Scientist: The target is a cupin domain-containing protein from Burkholderiaceae.

Target sequence: MNAEKAHTALALGNRIRSLRQRLKLTLDETATAAGISKPFLSQVERARASPSITSLASIAQALGVTMQYFIDTPDEASPVCRGEALKFFGFADSANQFGRLTNVSMDRKLESILVRMPAGQRRSEVTTHAGEEFLYVISGQIALTLQGATFDLQSGDTAHYESTVPHAWANTGDEETVLLWVGTPRLF

Starting minibinder: SINFSNLSDKEIEEYLKDLYEFVKENPDAIKKLSSDERNLYYILKFFFTLYGDDESLKELIEYLKKQ

Structure prediction before any mutation:
């Protein structure tokens, strides 16, 4: 296996394991949902086996992401991410697209994401989690619901709140919305 | 998403290889790609790096057609 292939396999395995662990899913739960054996998933996470494309798609679905989530291979050592090299991934339950603005290999407290919300994106489920969030509307608009109160944000507007406050967002406009989302702890 | 519905498997294969080789040889082209094309290129780069065989490419084509 050449060095580039080996590095790619290690990055893939690490990202699968990291996401699974952040979702608090066991190897058995994930393997069952993906239709593969537990030993095989363990080998994939440790880069001792490479999944078929079908198996990788099934693993992605079991973890609630598109395959693009695992395909992000930025320069892991660089503190700089170039906008022209930005890659987007999605979640199975949303048309939103997410571009990671920070390198995933660094031990960081902040997660920074560029979010593209298609026109007419329905309000997300109301959620809570640990941490705090900041968002900045680059273009378009967003309807942000915080603890039952709805705020209409336009380009240039910001919001900053504890993630434990029940929150939801929607793009009720007729154009794509682009926003910067920053949060802690890392959720992606 | 790029629509492949009017293309044969051979035409899709040629398109994917052409896109991959063009961007590989012309890295600055990334900034002229649409978001869908850019995502597709990174998918191709990942799979050509990890697998790089005809069977894996066939499987990738089947996956892309279902999107």
């Amino acid at each position: 296996m050449n060095a580039e292939k080996a590095h790619t396999a290690l990055a893939l395995g690490n990202r699968i394991r990291s996401l699974r662990q952040r979702l608090k899913l066991t190897l058995d739960e994930t393997a069952t949902a993906a239709g593969i054996s537990k030993p095989f998933l363990s080998q994939v996470e440790r880069a001792r086996a490479s999944p078929s494309i079908t198996s990788l798609a099934s693993i992605a679905q079991a973890l609630g992401v598109t395959m693009q989530y695992f395909i992000d291979t930025p320069d892991e050592a660089s503190p700089v991410c170039r906008g022209e090299a930005l890659k987007f991934f999605g979640f199975a339950d949303s048309a939103n697209q997410f571009g990671r603005l920070t390198n995933v290999s660094m031990d960081r407290k902040l997660e920074s994401i560029l979010v593209r919300m298609p026109a007419g994106q329905r309000r997300s489920e109301v959620t809570t989690h640990a941490g705090e969030e900041f968002l900045y509307v680059i273009s378009g608009q967003i309807a942000l619901t915080l603890q039952g109160a709805t705020f209409d944000l336009q380009s240039g507007d910001t919001a900053h709140y504890e993630s434990t406050v029940p929150h939801a967002w929607a793009n009720t406009g007729d154009e794509e919305t682009v926003l910067l989302w920053v949060g802690t702890p890392r959720l992606f | 998403s790029i629509n492949f519905s009017n293309l044969s498997d051979k035409e899709i294969e040629e398109y994917l290889k052409d896109l991959y080789e063009f961007v590989k040889e012309n890295p600055d082209a990334i900034k002229k790609l649409s978001s869908d094309e850019r995502n597709l290129y990174y998918i191709l780069k990942f799979f050509f790096t990890l697998y790089g065989d005809d069977e894996s490419l066939k499987e990738l084509i089947e996956y892309l057609k279902k999107q």

All structures and outcomes here come from computation rather than from measurement.

What does E59Q do? The binder's Glu59, in helix 4, rests against target Ile53 and hydrogen-bonds to its backbone and to Thr54's backbone and side chain.

Colleague: It is predicted to leave binding about the same, so the starting design remains the current lead. Gln59 keeps the Ile53 contacts but loses the bonds to Thr54, suggesting that those bonds and the negative charge contribute little.

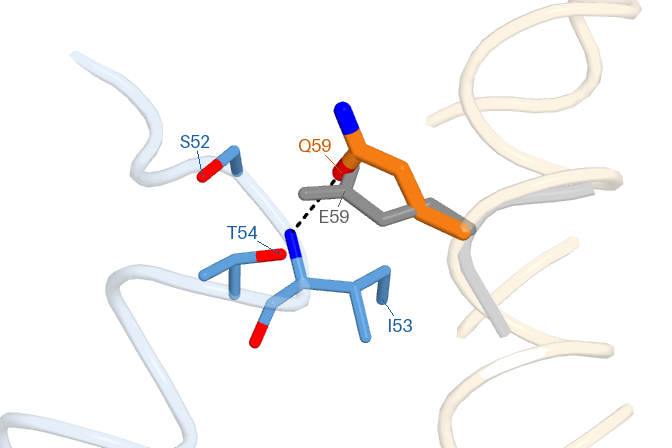
E59Q beside target Ser52, Ile53 and Thr54, with the old side chain gray, the new one orange and target residues blue. Only one of the repeated predictions is pictured each time, with dashes for its possible hydrogen bonds; the description keeps to bonds found in a majority of the models.

Scientist: And F46I+F47Y, in helix 3? Phe46 touches target Thr8, Leu12, Leu56 and Ile71, while Phe47 touches Ile53 and Met67.

Colleague: The pair is predicted to weaken binding and is dropped. No reliable bound structure emerges. Isoleucine may be too short to fill Phe46's largely hydrophobic site, but the two effects cannot be separated.

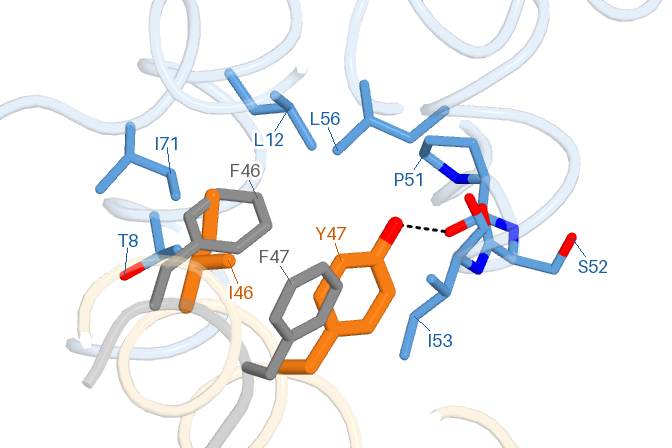
F46I+F47Y with target residues including Thr8, Leu12, Ile53, Leu56 and Ile71.

Scientist: What about E59P, at the glutamate that bonds to target Ile53 and Thr54?

Colleague: It is predicted to be tolerated, with no gain, so the current lead stays. Pro59 only grazes Ile53, while binder Tyr51 gains a hydrogen bond to target Ser50's backbone. Glutamate's bonds again appear dispensable.

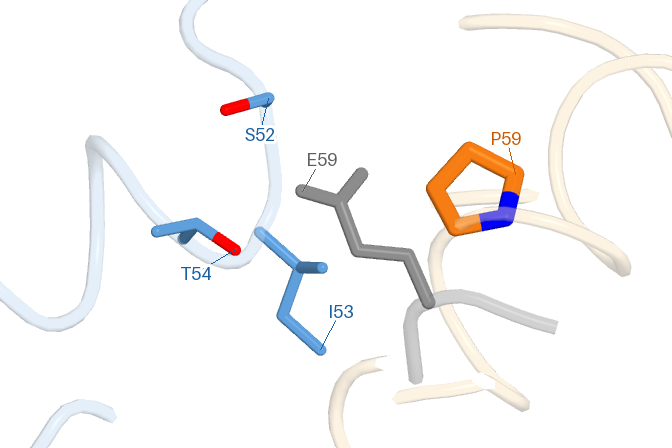
E59P near target Ser52, Ile53 and Thr54.

Scientist: How does F47Y+E59R fare? Both original residues touch target Ile53, with Phe47 also reaching Met67 and Glu59 reaching Thr54.

Colleague: This variant is expected to hurt and is set aside. Its placement on the target is uncertain, so contacts cannot show whether the added hydroxyl, the reversed charge or their combination is responsible.

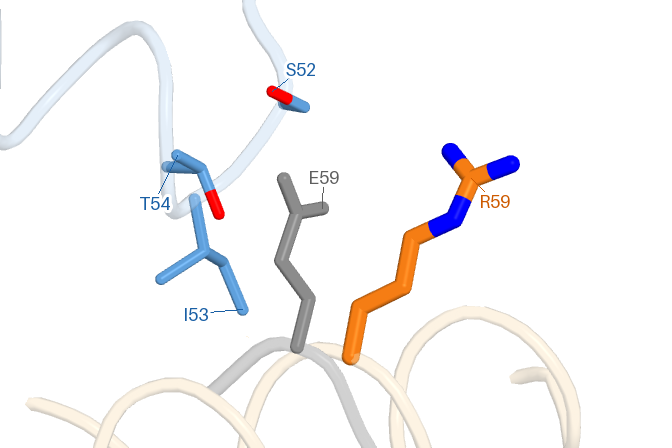
E59R near target Ser52, Ile53 and Thr54.

Scientist: In helix 2, Ile30 only brushes target Glu84. What happens with I30L?

Colleague: Predicted binding is essentially unchanged, and Ile30 stays. Leucine makes the same faint contact, as might be expected of a similarly sized side chain at the interface's edge.

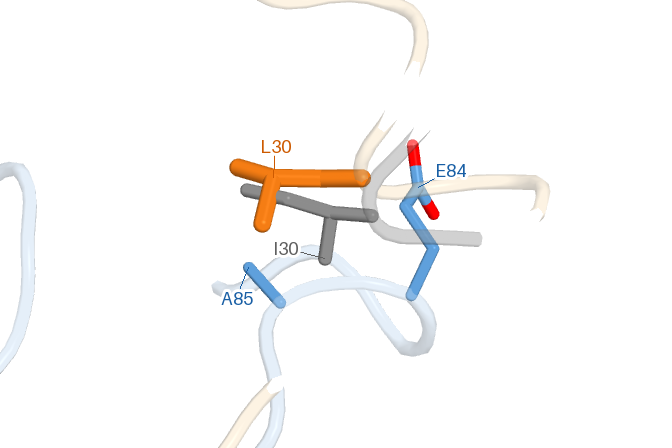
I30L beside target Glu84 and Ala85.

Scientist: Arg38, in helix 3, also lies against target Glu84. What does R38T do?

Colleague: It is predicted to impair binding severely and is discarded. No dependable pose is found. Arginine's length and positive charge plausibly suit this acidic spot on the target's loop, and threonine supplies neither.

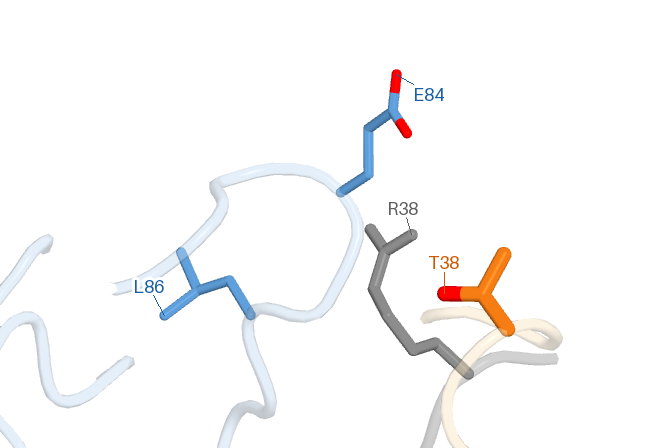
R38T with target Glu84 and Leu86.

Scientist: What about N39S+L60F? Asn39 hydrogen-bonds to the backbone of target Phe88, and Leu60, in helix 4, hardly reaches Ile53.

Colleague: Together they are predicted to weaken binding, so neither is kept. Ser39 loses that bond and merely skims Lys87, while Phe60 still hardly reaches Ile53. Binder Tyr42 also shifts from target Lys87 to Pro74. Serine may be too short to hold the loop, though this variant does not isolate it.

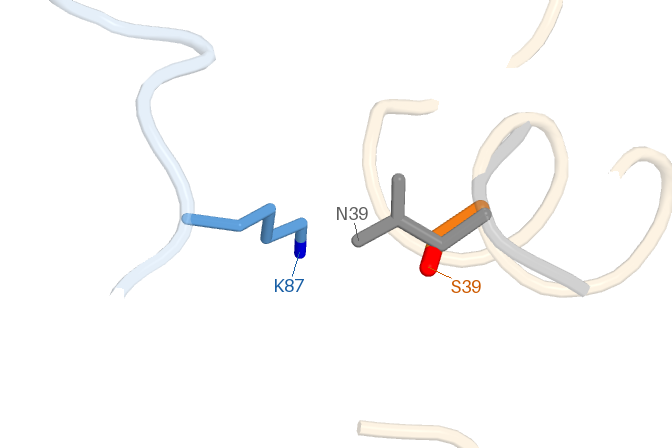
N39S near target Lys87, with the old binder laid onto the new pose.

Scientist: In helix 3, Tyr42 rests on target Lys87 and Thr49 on Glu4. How does Y42E+T49R turn out?

Colleague: The pair is predicted to be neutral and is not carried forward. Glu42 forms a salt bridge with Lys87, and Arg49 forms one with Glu4. Exposed charge pairs often gain little because they compete with water, and losing the aromatic ring may offset any benefit.

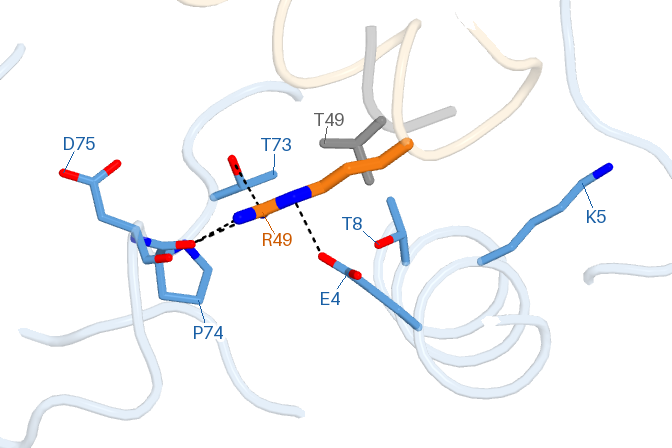
T49R with target residues including Glu4, Lys5 and Thr8.

Scientist: And F47W+E59I, replacing the phenylalanine on target Ile53 and Met67 and the glutamate bonded to Ile53 and Thr54?

Colleague: That is predicted to be damaging, and the current lead stands. Without a trustworthy pose, the cause is unclear. Tryptophan could be too bulky here, but Ile59 may contribute too.

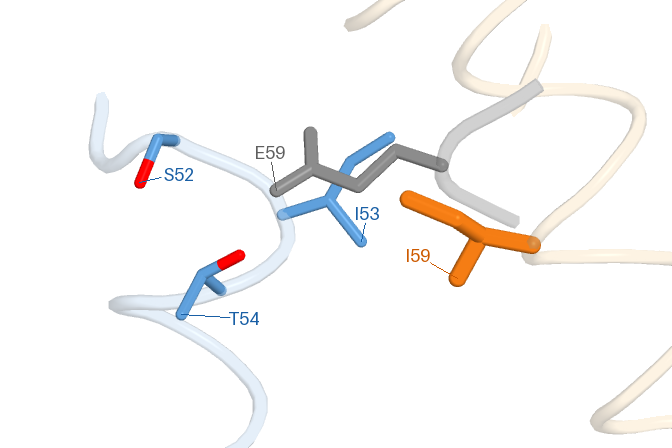
E59I beside target Ser52, Ile53 and Thr54.

Scientist: What does I43L+T49I do? Ile43 contacts target Gln68 and Ile71, and Thr49 contacts Glu4.

Colleague: It is predicted to strengthen binding, and this variant becomes the current lead. Leu43 keeps only Ile71, while Ile49 spreads across Glu4, Lys5 and Thr8. Binder Tyr42 also gains a hydrogen bond to target Glu84's backbone. Isoleucine may cover the nonpolar parts of the target's helix better than threonine, though neither substitution can take sole credit.

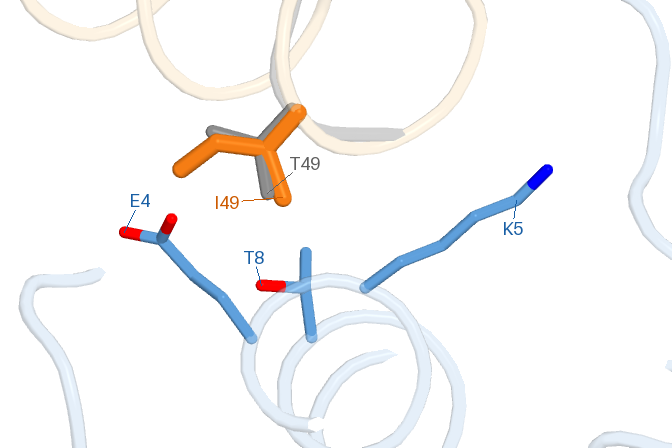
T49I with target Glu4, Lys5 and Thr8.

Scientist: On that background, what about F46Q+E59G? Phe46 sits among target Thr8, Leu12, Leu56 and Ile71, and Glu59 bonds to the backbone of Ile53 and Thr54.

Colleague: These are expected to hurt binding and are dropped. Gln46 retains Thr8 and Ile71 and hydrogen-bonds to the backbone of Phe70 and Asp72, but loses both leucines. Gly59 scarcely meets Ile53. Since proline was tolerated at binder position 59, lost hydrophobic contact at 46 is the likelier cause, although glycine could also loosen helix 4.

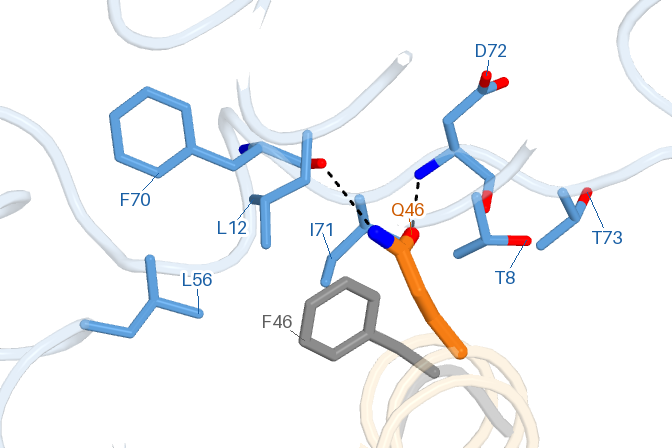
F46Q with target residues including Thr8, Leu12, Leu56, Phe70, Ile71 and Asp72.

Scientist: How about I49Q+Y51Q? Ile49 covers target Glu4, Lys5 and Thr8. Tyr51 lies against Pro51 and Ile53 and hydrogen-bonds to the proline's backbone.

Colleague: Binding is predicted to weaken, so the current lead stays. Gln49 contacts only Glu4, adding a hydrogen bond, and Gln51 keeps the backbone bond but loses the ring's packing. Binder Asn39 also lets go of target Phe88. Polar contacts seem a poor exchange for the lost surface coverage.

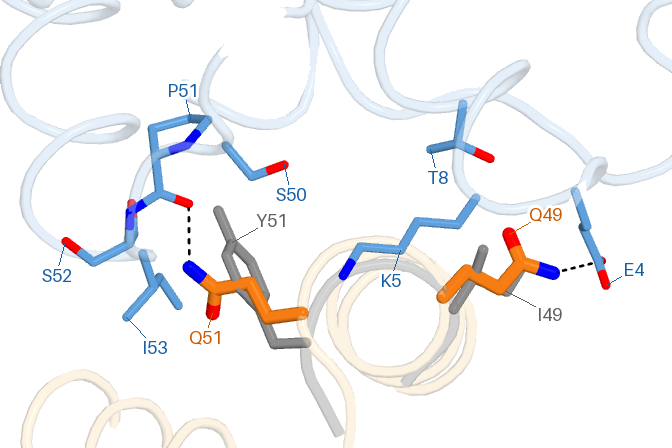
I49Q+Y51Q with target residues including Glu4, Lys5, Thr8, Pro51 and Ile53.

Scientist: What of E59R+Y63F, in helix 4? Glu59 holds the backbone of target Ile53 and Thr54, and Tyr63 touches Ala57 and Met67.

Colleague: This is predicted to be very damaging and is not kept. Arg59 loses the hydrogen bonds, while Phe63 keeps both contacts and adds Ile53. The contacts don't explain so large a drop. Arginine may be unwelcome at the start of a target helix, where backbone amides favor negative charge, but it never appears alone.

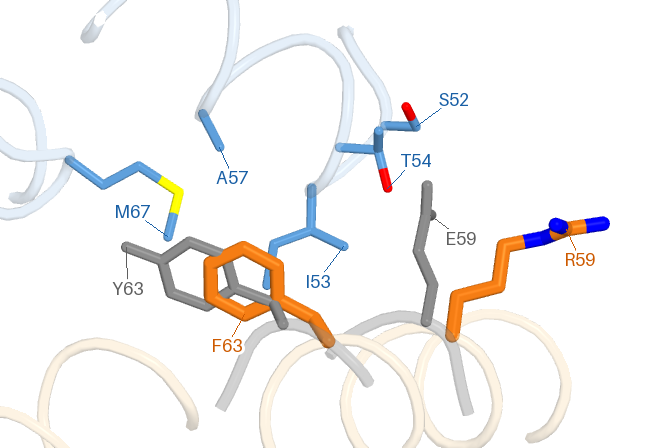
E59R+Y63F with target Ser52, Ile53, Thr54, Ala57 and Met67.

Scientist: And I30F+K45R? In the current lead, Ile30 touches target Glu84, and Lys45, in helix 3, has no consistent partner.

Colleague: The pair is predicted to improve binding, making this the current lead. Phe30 lies on target Ala85, and Arg45 reaches Pro74. Binder Ser35 now meets target Phe88, and binder Arg38 gains Ala85 and a bond to Glu84's backbone, while binder Tyr42 loses its own bond there. The larger side chains may engage the loop more fully, though their separate shares are unknown.

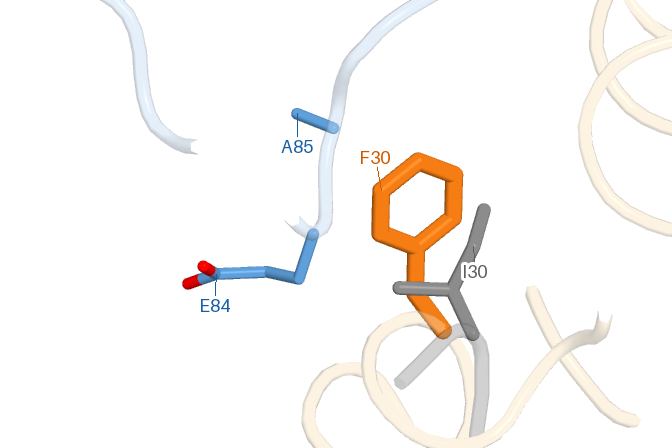
I30F beside target Glu84 and Ala85.

Scientist: Tyr42 now touches target Thr73, Pro74 and Lys87 and hydrogen-bonds to Ala85's backbone. What does Y42R do?

Colleague: It is predicted to weaken binding sharply, so tyrosine stays. Arg42 trades all those contacts for a salt bridge with Asp72, and binder residues 30, 35 and 38 lose loop contacts too. The ring probably supports this part of the interface. Glutamate was tolerated in an earlier paired variant, so a positive charge near target Lys87 may add to the cost.

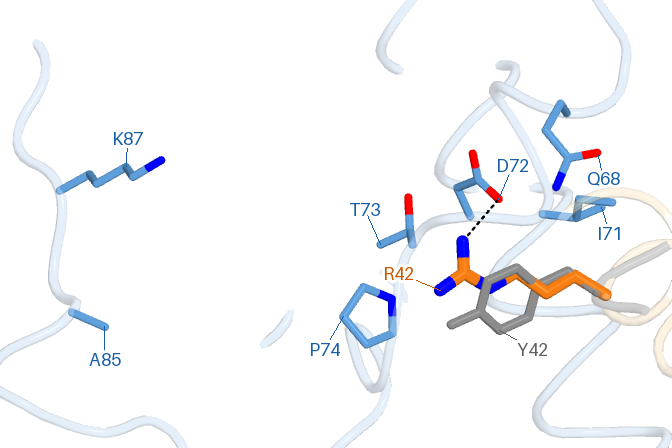
Y42R with target residues including Asp72, Thr73, Pro74, Ala85 and Lys87.

Scientist: What about F47Y alone? Phe47 currently rests against target Ile53.

Colleague: It is expected to help, and it joins the current lead. Tyr47 only brushes Ile53, so the contacts don't explain the gain. Its earlier setbacks may reflect the accompanying F46I and E59R, or the different background.

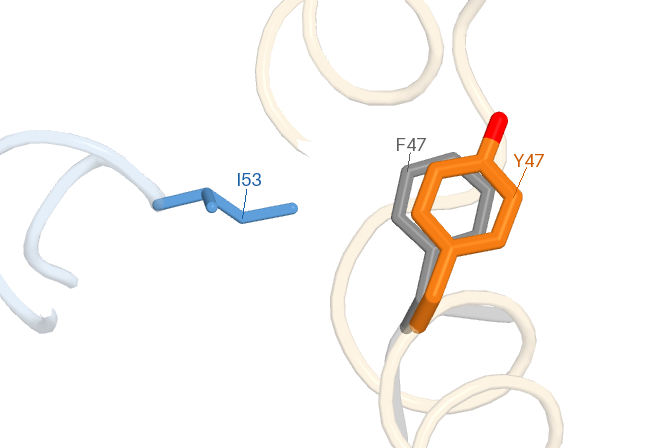
F47Y beside target Ile53.

Scientist: Which design comes out best overall?

Colleague: That last variant, carrying I30F+I43L+K45R+F47Y+T49I. It is predicted to bind far better than the starting design, with a confidently modelled interface.

Final sequence: SINFSNLSDKEIEEYLKDLYEFVKENPDAFKKLSSDERNLYYLLRFYFILYGDDESLKELIEYLKKQ

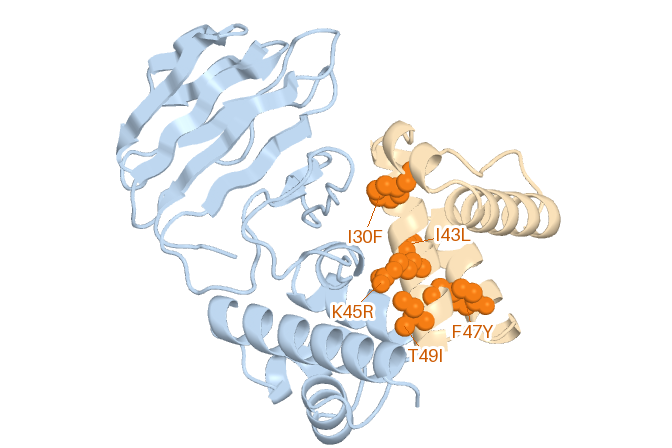
The whole final complex, with the target pale blue, the binder pale orange and side chains that differ from the start as orange spheres.

Scientist: So what does this target want from a binder?

Colleague: The predictions favor nonpolar packing from helix 3: Phe46 against target Thr8, Leu12, Leu56 and Ile71, Leu43 on Ile71, and Ile49 and Leu50 along the target's first helix. Binder Tyr51 and Tyr63 add rings against target Ile53 and Met67 respectively, and tyrosine is preferred at binder position 47 in this background.

The target's loop is best held by long, positive Arg38 at Glu84, aromatic Tyr42 between Pro74 and Lys87, and Asn39's amide at Phe88's backbone. Binder Phe30 and Arg45, favored as a pair, extend the coverage to target Ala85 and Pro74.

On the binder, the predictions argue most clearly against threonine at 38 and arginine at 42. Paired variants also caution against replacing the ring at 46, glutamine at 49 and 51, and arginine at 59, although 59 accepts glutamine or proline. An extra salt bridge or hydrogen bond is not expected to help when it costs broad packing.